Researcher: The target is the archaeal small ribosomal subunit protein uS19: MMKDKVFKFRGKTMEELTKMTNEEFALLLNSRKRRSLLRLNRHDSKKILEKVDSGKSKLRTHSRTTVITPKLVGKTIEVYNGQKFIPVKITEEMLGYYLGEFSQTRRIASHKGIGVGATKSSKNQGKK

The starting nanobody, numbered sequentially along its chain, is: DVQLVESGGGLVQPGGSLRLSCAASGRTSDIGLMGWFRQAPGKAREFVVAIFPFGGTYDAVSLEGRFTISRDNAKNTVYLQINSLRPEDTAVYYCASRRPGGPPGRIRSFEPDYWGQGTLVTVSS

Modeller: All structures and effects on binding here are a prediction model's informed guesses, not measurements.

Researcher: True or false: the G55L, P103V, P104A variant is predicted to bind less tightly than the starting design.

Modeller: True, it is predicted to bind less tightly. The binder gives up a flexible CDR2 glycine and two rigid CDR3 prolines, but neither design docks reliably, so contacts cannot explain the loss. The start remains the baseline.

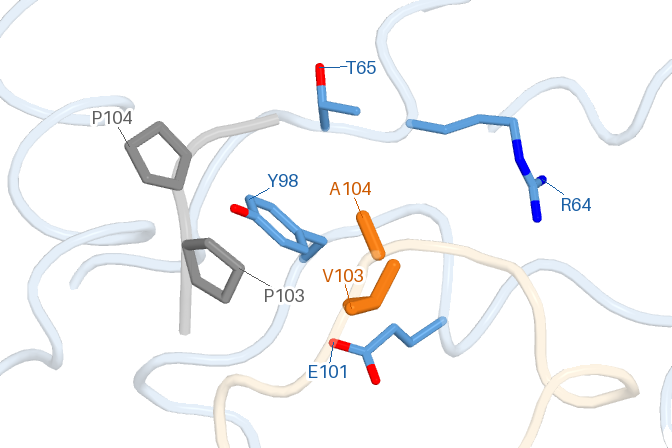
P103V and P104A near target Arg64, Thr65 and Tyr98, with the old binder overlaid on the new pose, old side chains gray, new ones orange and target residues blue. These views use one predicted model apiece and draw its polar contacts as dashes; the text follows the consensus of the predictions, so the two can differ.

Researcher: Would binding be better or worse after G56N in CDR2 and I107A in CDR3?

Modeller: Neither, it is expected to be similar. Adding an amide and trimming a hydrophobic side chain leave the placement uncertain, and neither mutation is kept.

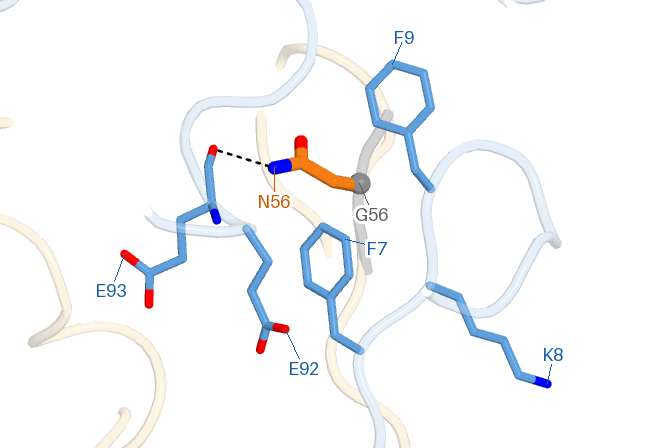
G56N beside target Phe7, Lys8 and Phe9.

Researcher: True or false: with G56T and P104Y, predicted binding no longer matches the baseline's.

Modeller: True, it is computed to be weaker. Both loops gain bulk, but there is no dependable pose to show why that matters.

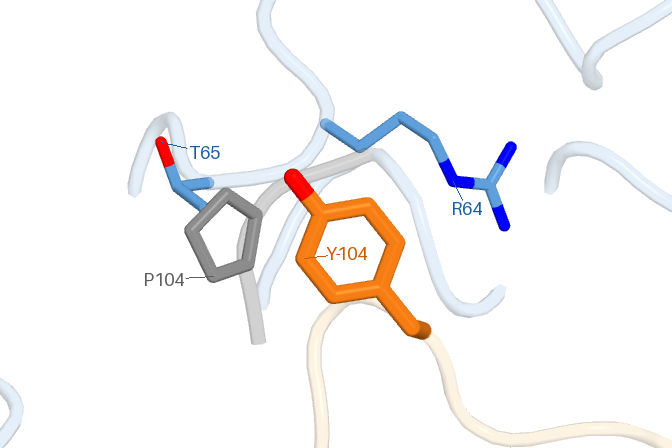
P104Y near target Arg64 and Thr65, with the old binder overlaid on the new pose.

Researcher: True or false: the T57I, G105Q variant is expected to bind less tightly.

Modeller: True, modelled binding is weaker. CDR2 loses a hydroxyl and CDR3 a glycine, and the docking stays too uncertain to interpret.

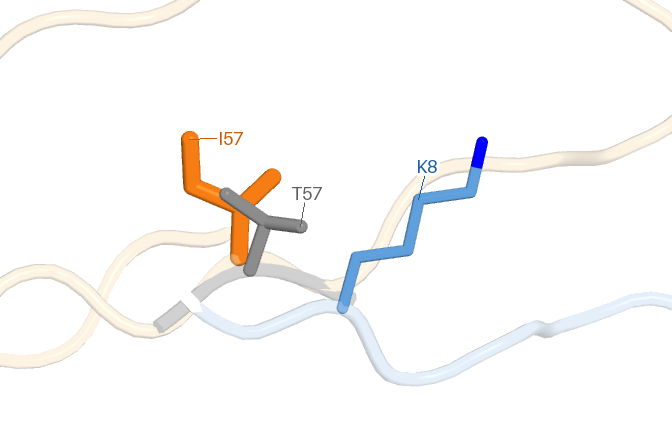
T57I beside target Lys8.

Researcher: Would binding be better or worse after F54M and S109N?

Modeller: Far better, by prediction, and this becomes the baseline. A credible pose emerges, with CDR2's Met54 resting against target Gly96 and Tyr97 and making a backbone hydrogen bond to target Arg10. CDR3's Asn109 has no consistent partner. Flexible methionine may fit where a rigid ring does not, though the two mutations are not separated here.

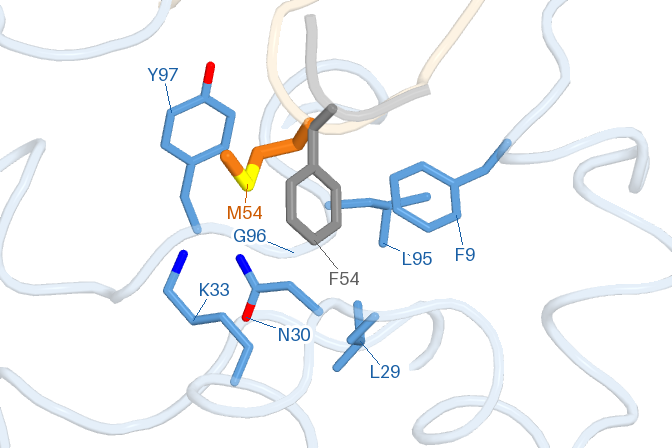
F54M among target Phe9, Leu95, Gly96 and Tyr97.

Researcher: True or false: with G56I and P104L, predicted binding falls below the new baseline's.

Modeller: True, it is predicted to be far weaker. In the baseline, binder Gly56 skims target Phe7, Lys8 and Phe9, while Pro104 brushes target Lys89, Glu93 and Met94. The variant has no reliable placement. Branched isoleucine may crowd the target strand, or losing proline may loosen CDR3.

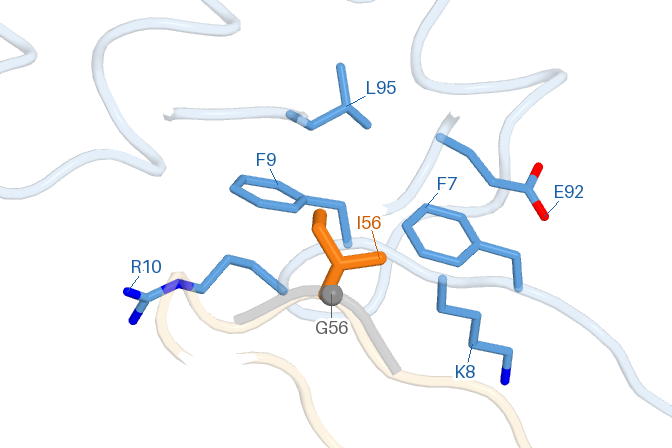
G56I near target Phe7, Lys8 and Phe9, with the variant overlaid on the earlier pose.

Researcher: True or false: the G105Y, R106H variant is modelled to bind less tightly.

Modeller: False; predicted binding is roughly equal, and the baseline stays. Binder Gly105 only grazes target Glu93, and Arg106 has no stable partner. The pose shifts, but neither replacement engages steadily, suggesting that these CDR3 positions contribute little.

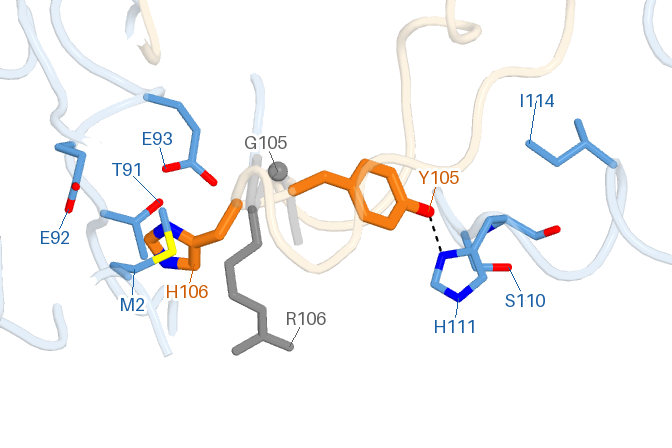
G105Y and R106H with target Met2, Thr91, Glu92 and Glu93.

Researcher: Would binding be better or worse after G55D and P104T?

Modeller: Far worse, the prediction says. Binder Gly55 shares a main-chain hydrogen bond with target Arg10, and Pro104 makes light contacts, but the variant no longer docks convincingly. Aspartate might seem a natural partner for arginine, yet that bond joins backbones and may depend on a conformation that glycine adopts more easily.

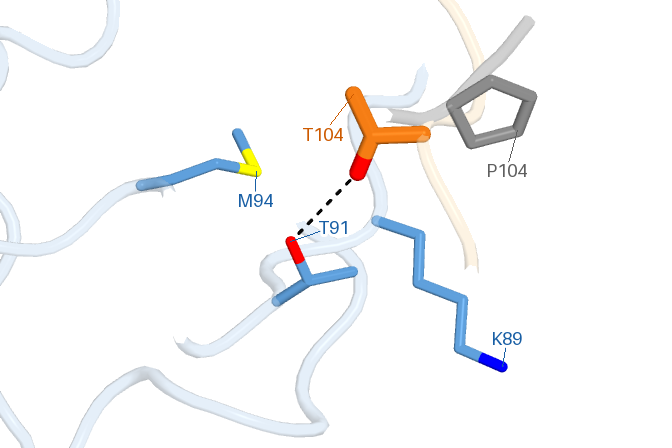
P104T near target Lys89, Thr91 and Met94.

Researcher: True or false: with P53K, G55Q and G105T, the nanobody is no longer expected to bind as well.

Modeller: True, it is expected to bind far less well. The pose becomes uncertain. Binder Pro53 and Gly105 only brush target Tyr97 and Glu93 respectively in the baseline, so a likelier cause is a reshaped CDR2 turn, which would disturb Gly55's bond to target Arg10.

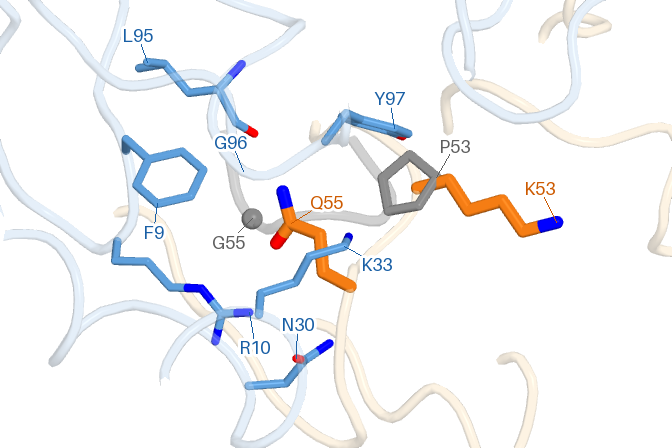
P53K and G55Q near target Arg10, Gly96 and Tyr97, with the variant overlaid on the earlier pose.

Researcher: True or false: the F52L, T57I variant is predicted to bind less tightly.

Modeller: False; it is predicted to bind more tightly and becomes the baseline. In CDR2, Leu52 lies against target Glu93 as phenylalanine does, and Ile57 keeps the backbone bond to target Lys8. The pose shifts, losing binder Gly55's bond to target Arg10 but gaining a salt bridge from binder Arg98 to target Glu93. The smaller leucine may let those charges approach.

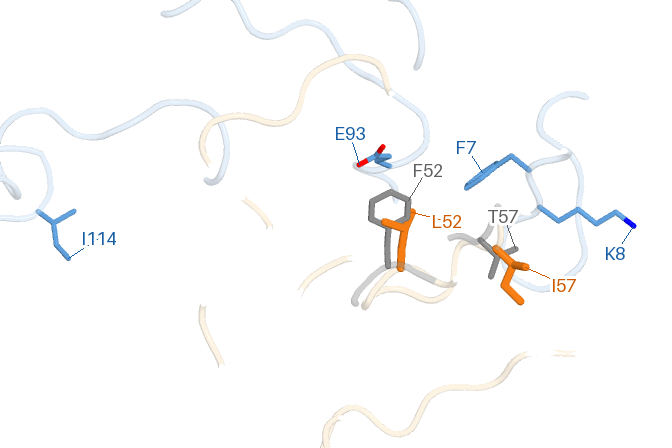
F52L and T57I with target Phe7, Lys8 and Glu93.

Researcher: Would binding be better or worse after R106E and R108D?

Modeller: Worse, as modelled. Binder position 106 stays unengaged, while 108 trades a glancing contact with target Met1 for packing against Met2 in a shifted pose. Those contacts do not explain the loss, though reversing two CDR3 charges might be unfavorable near target Glu92 and Glu93.

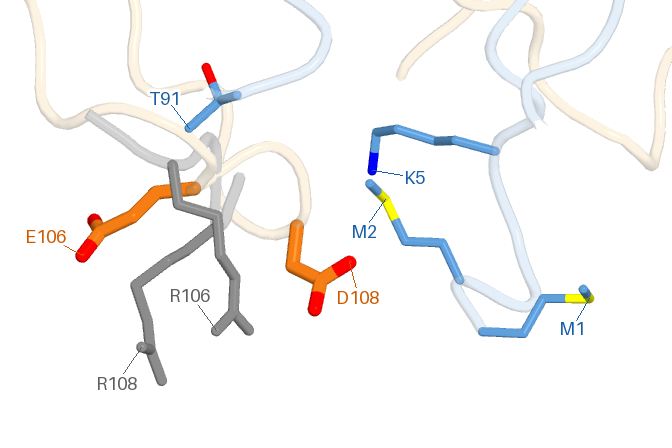
R106E and R108D near target Met1, Met2 and Lys5.

Researcher: True or false: with I57Y, D59N and G105Q, computed binding falls short of the baseline's.

Modeller: True, computed binding is weaker. Binder positions 57 and 59 keep their backbone bonds to target Lys8 and Val6, Tyr57 adds packing against target Lys8 and Gly11, and position 105 remains unengaged. As the pose moves, binder Gly55 regains target Arg10, and Tyr58 meets target Lys5. However, Tyr58 loses its hydrogen bond to target Glu92, and binder Arg98 loses its salt bridge. These polar losses may outweigh the gains.

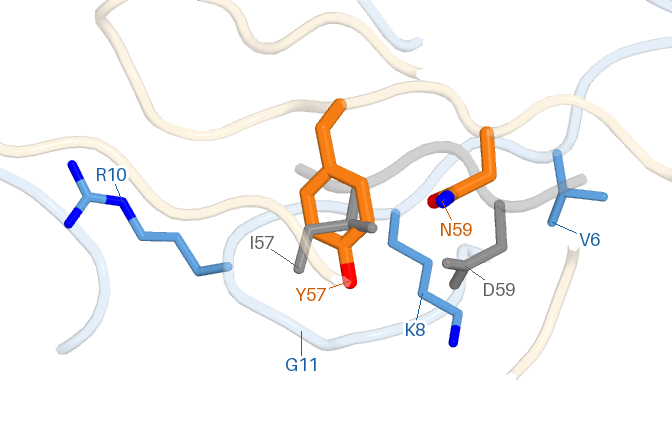
I57Y and D59N along target Val6, Lys8 and Gly11.

Researcher: True or false: the L52Y, M54F, P103N variant is expected to bind less tightly.

Modeller: True, predicted binding is far weaker. No trustworthy pose remains. Binder Pro103 has no regular contact to lose, whereas Leu52 meets target Glu93 and Met54 meets target Gly96 and Tyr97. Aromatic rings may be too bulky at those two sites.

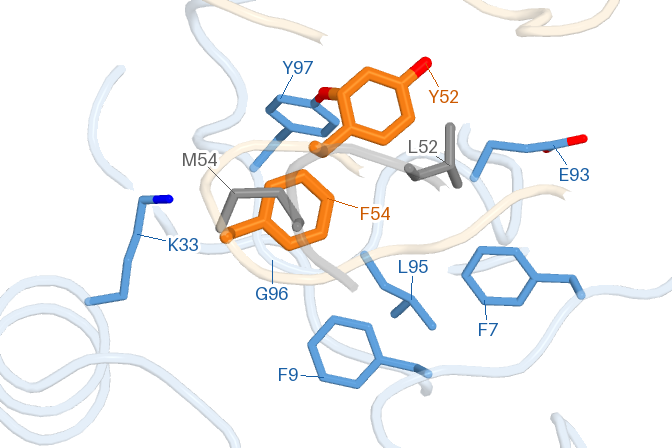
L52Y and M54F near target Glu93, Gly96 and Tyr97.

Researcher: Would binding be better or worse after M54F and I57T?

Modeller: Far worse, by prediction. Binder Thr57 preserves the backbone bond to target Lys8, but Phe54 touches target Tyr97 without Gly96. The binder moves and its Arg98 salt bridge breaks, suggesting that the ring displaces contacts beyond its own site.

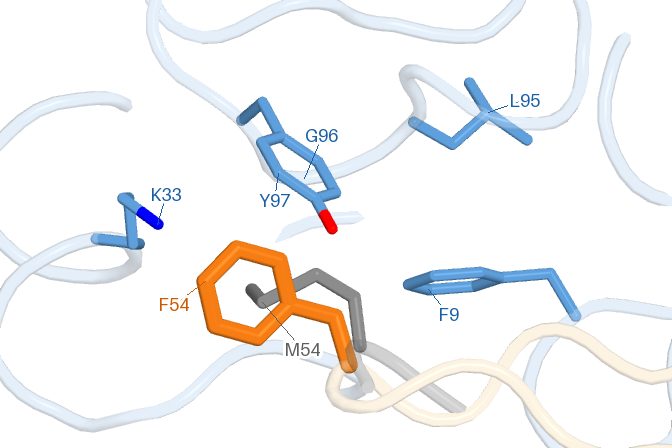
M54F beside target Phe9, Gly96 and Tyr97.

Researcher: True or false: with M54F, I57T and R98V, modelled binding no longer equals the baseline's.

Modeller: True, modelled binding is far weaker. In a shifted pose, binder Phe54 contacts target Phe9, Leu95, Gly96 and Tyr97, with a backbone hydrogen bond to the last, and Thr57 still pairs with target Lys8. Short, uncharged Val98 cannot bridge to target Glu93. The broader packing at 54 does not appear to compensate.

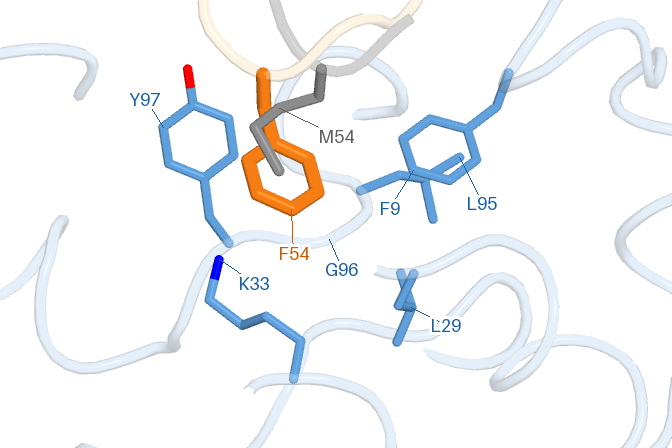
M54F among target Phe9, Leu95, Gly96 and Tyr97.

Researcher: True or false: the P53M, Y58W variant is computed to bind less tightly.

Modeller: True, it is computed to bind far less tightly. Binder position 53 still only grazes target Tyr97. Binder Tyr58 lies against target Met2 and Phe7 and hydrogen-bonds to Glu92, whereas Trp58 spreads across target Lys5, Val6, Phe7, Glu92 and Glu93 without that bond. The shift also costs binder Arg98 its salt bridge, so packing again seems a poor trade for polar contacts.

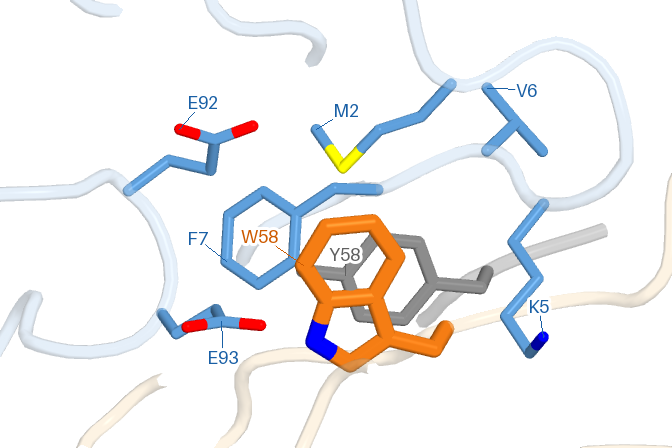
Y58W among target Lys5, Phe7, Glu92 and Glu93.

Researcher: Would binding be better or worse after G32D, I57T and G101L?

Modeller: Better, as predicted, and all three are kept. CDR1 position 32 still has no lasting contact, Thr57 retains the backbone bond to target Lys8, and CDR3's Leu101 newly brushes target Glu93. The pose adjusts, restoring binder Gly55's bond to target Arg10 while keeping the salt bridge. Holding both may explain the gain, but no single mutation can be credited.

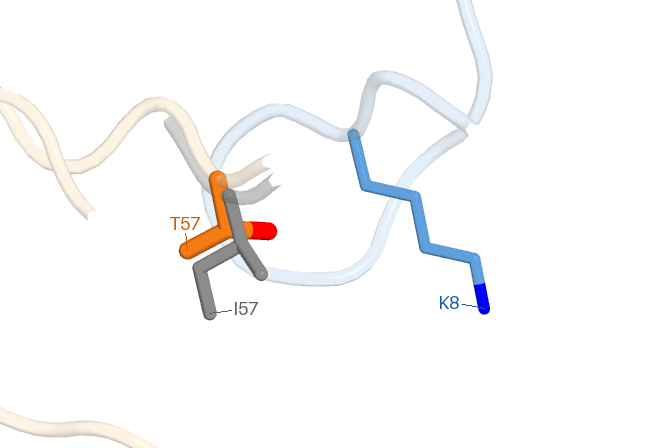
I57T beside target Lys8.

Researcher: Which design comes out best overall?

Modeller: That one, carrying G32D, F52L, F54M, G101L and S109N. It is predicted to bind far better than the start, with moderate confidence in its interface: DVQLVESGGGLVQPGGSLRLSCAASGRTSDIDLMGWFRQAPGKAREFVVAILPMGGTYDAVSLEGRFTISRDNAKNTVYLQINSLRPEDTAVYYCASRRPLGPPGRIRNFEPDYWGQGTLVTVSS

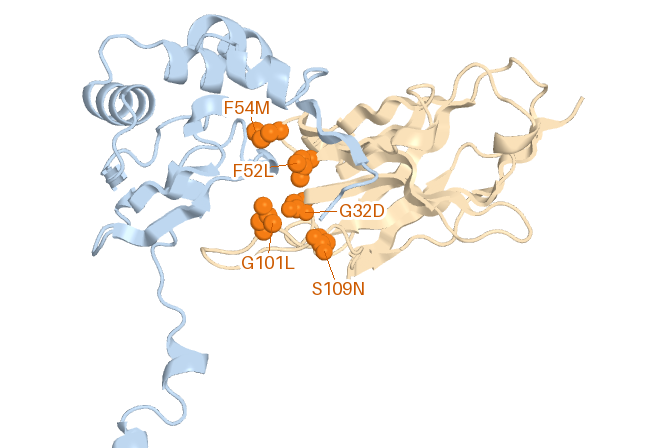
The whole final complex, with the target pale blue, the binder pale orange and side chains that differ from the start as orange spheres.

Researcher: What does this target want from a binder?

Modeller: The predictions favor backbone pairing along its N-terminal stretch, with binder Gly55, Thr57, Asp59 and Val61 bonding to target Arg10, Lys8, Val6 and Asp4 respectively. Either threonine or isoleucine serves at 57.

Among side chains, they favor flexible methionine at 54 against target Gly96 and Tyr97, and a cluster around target Glu93: compact Leu52, positively charged Arg98, and Tyr58, which now hydrogen-bonds to that glutamate while covering target Met2 and Phe7. Binder Phe47, Pro103 and Pro104 add packing against target Lys5, Gln104 and Ile86 respectively.

They disfavor aromatic rings at binder 52 and 54, tryptophan at 58, branched residues at 56, acids at both 106 and 108, and replacing Gly55 or Pro104, although each lesson is inferred from combined mutations. Above all, they favor preserving the backbone pairing and the salt bridge over adding contact area.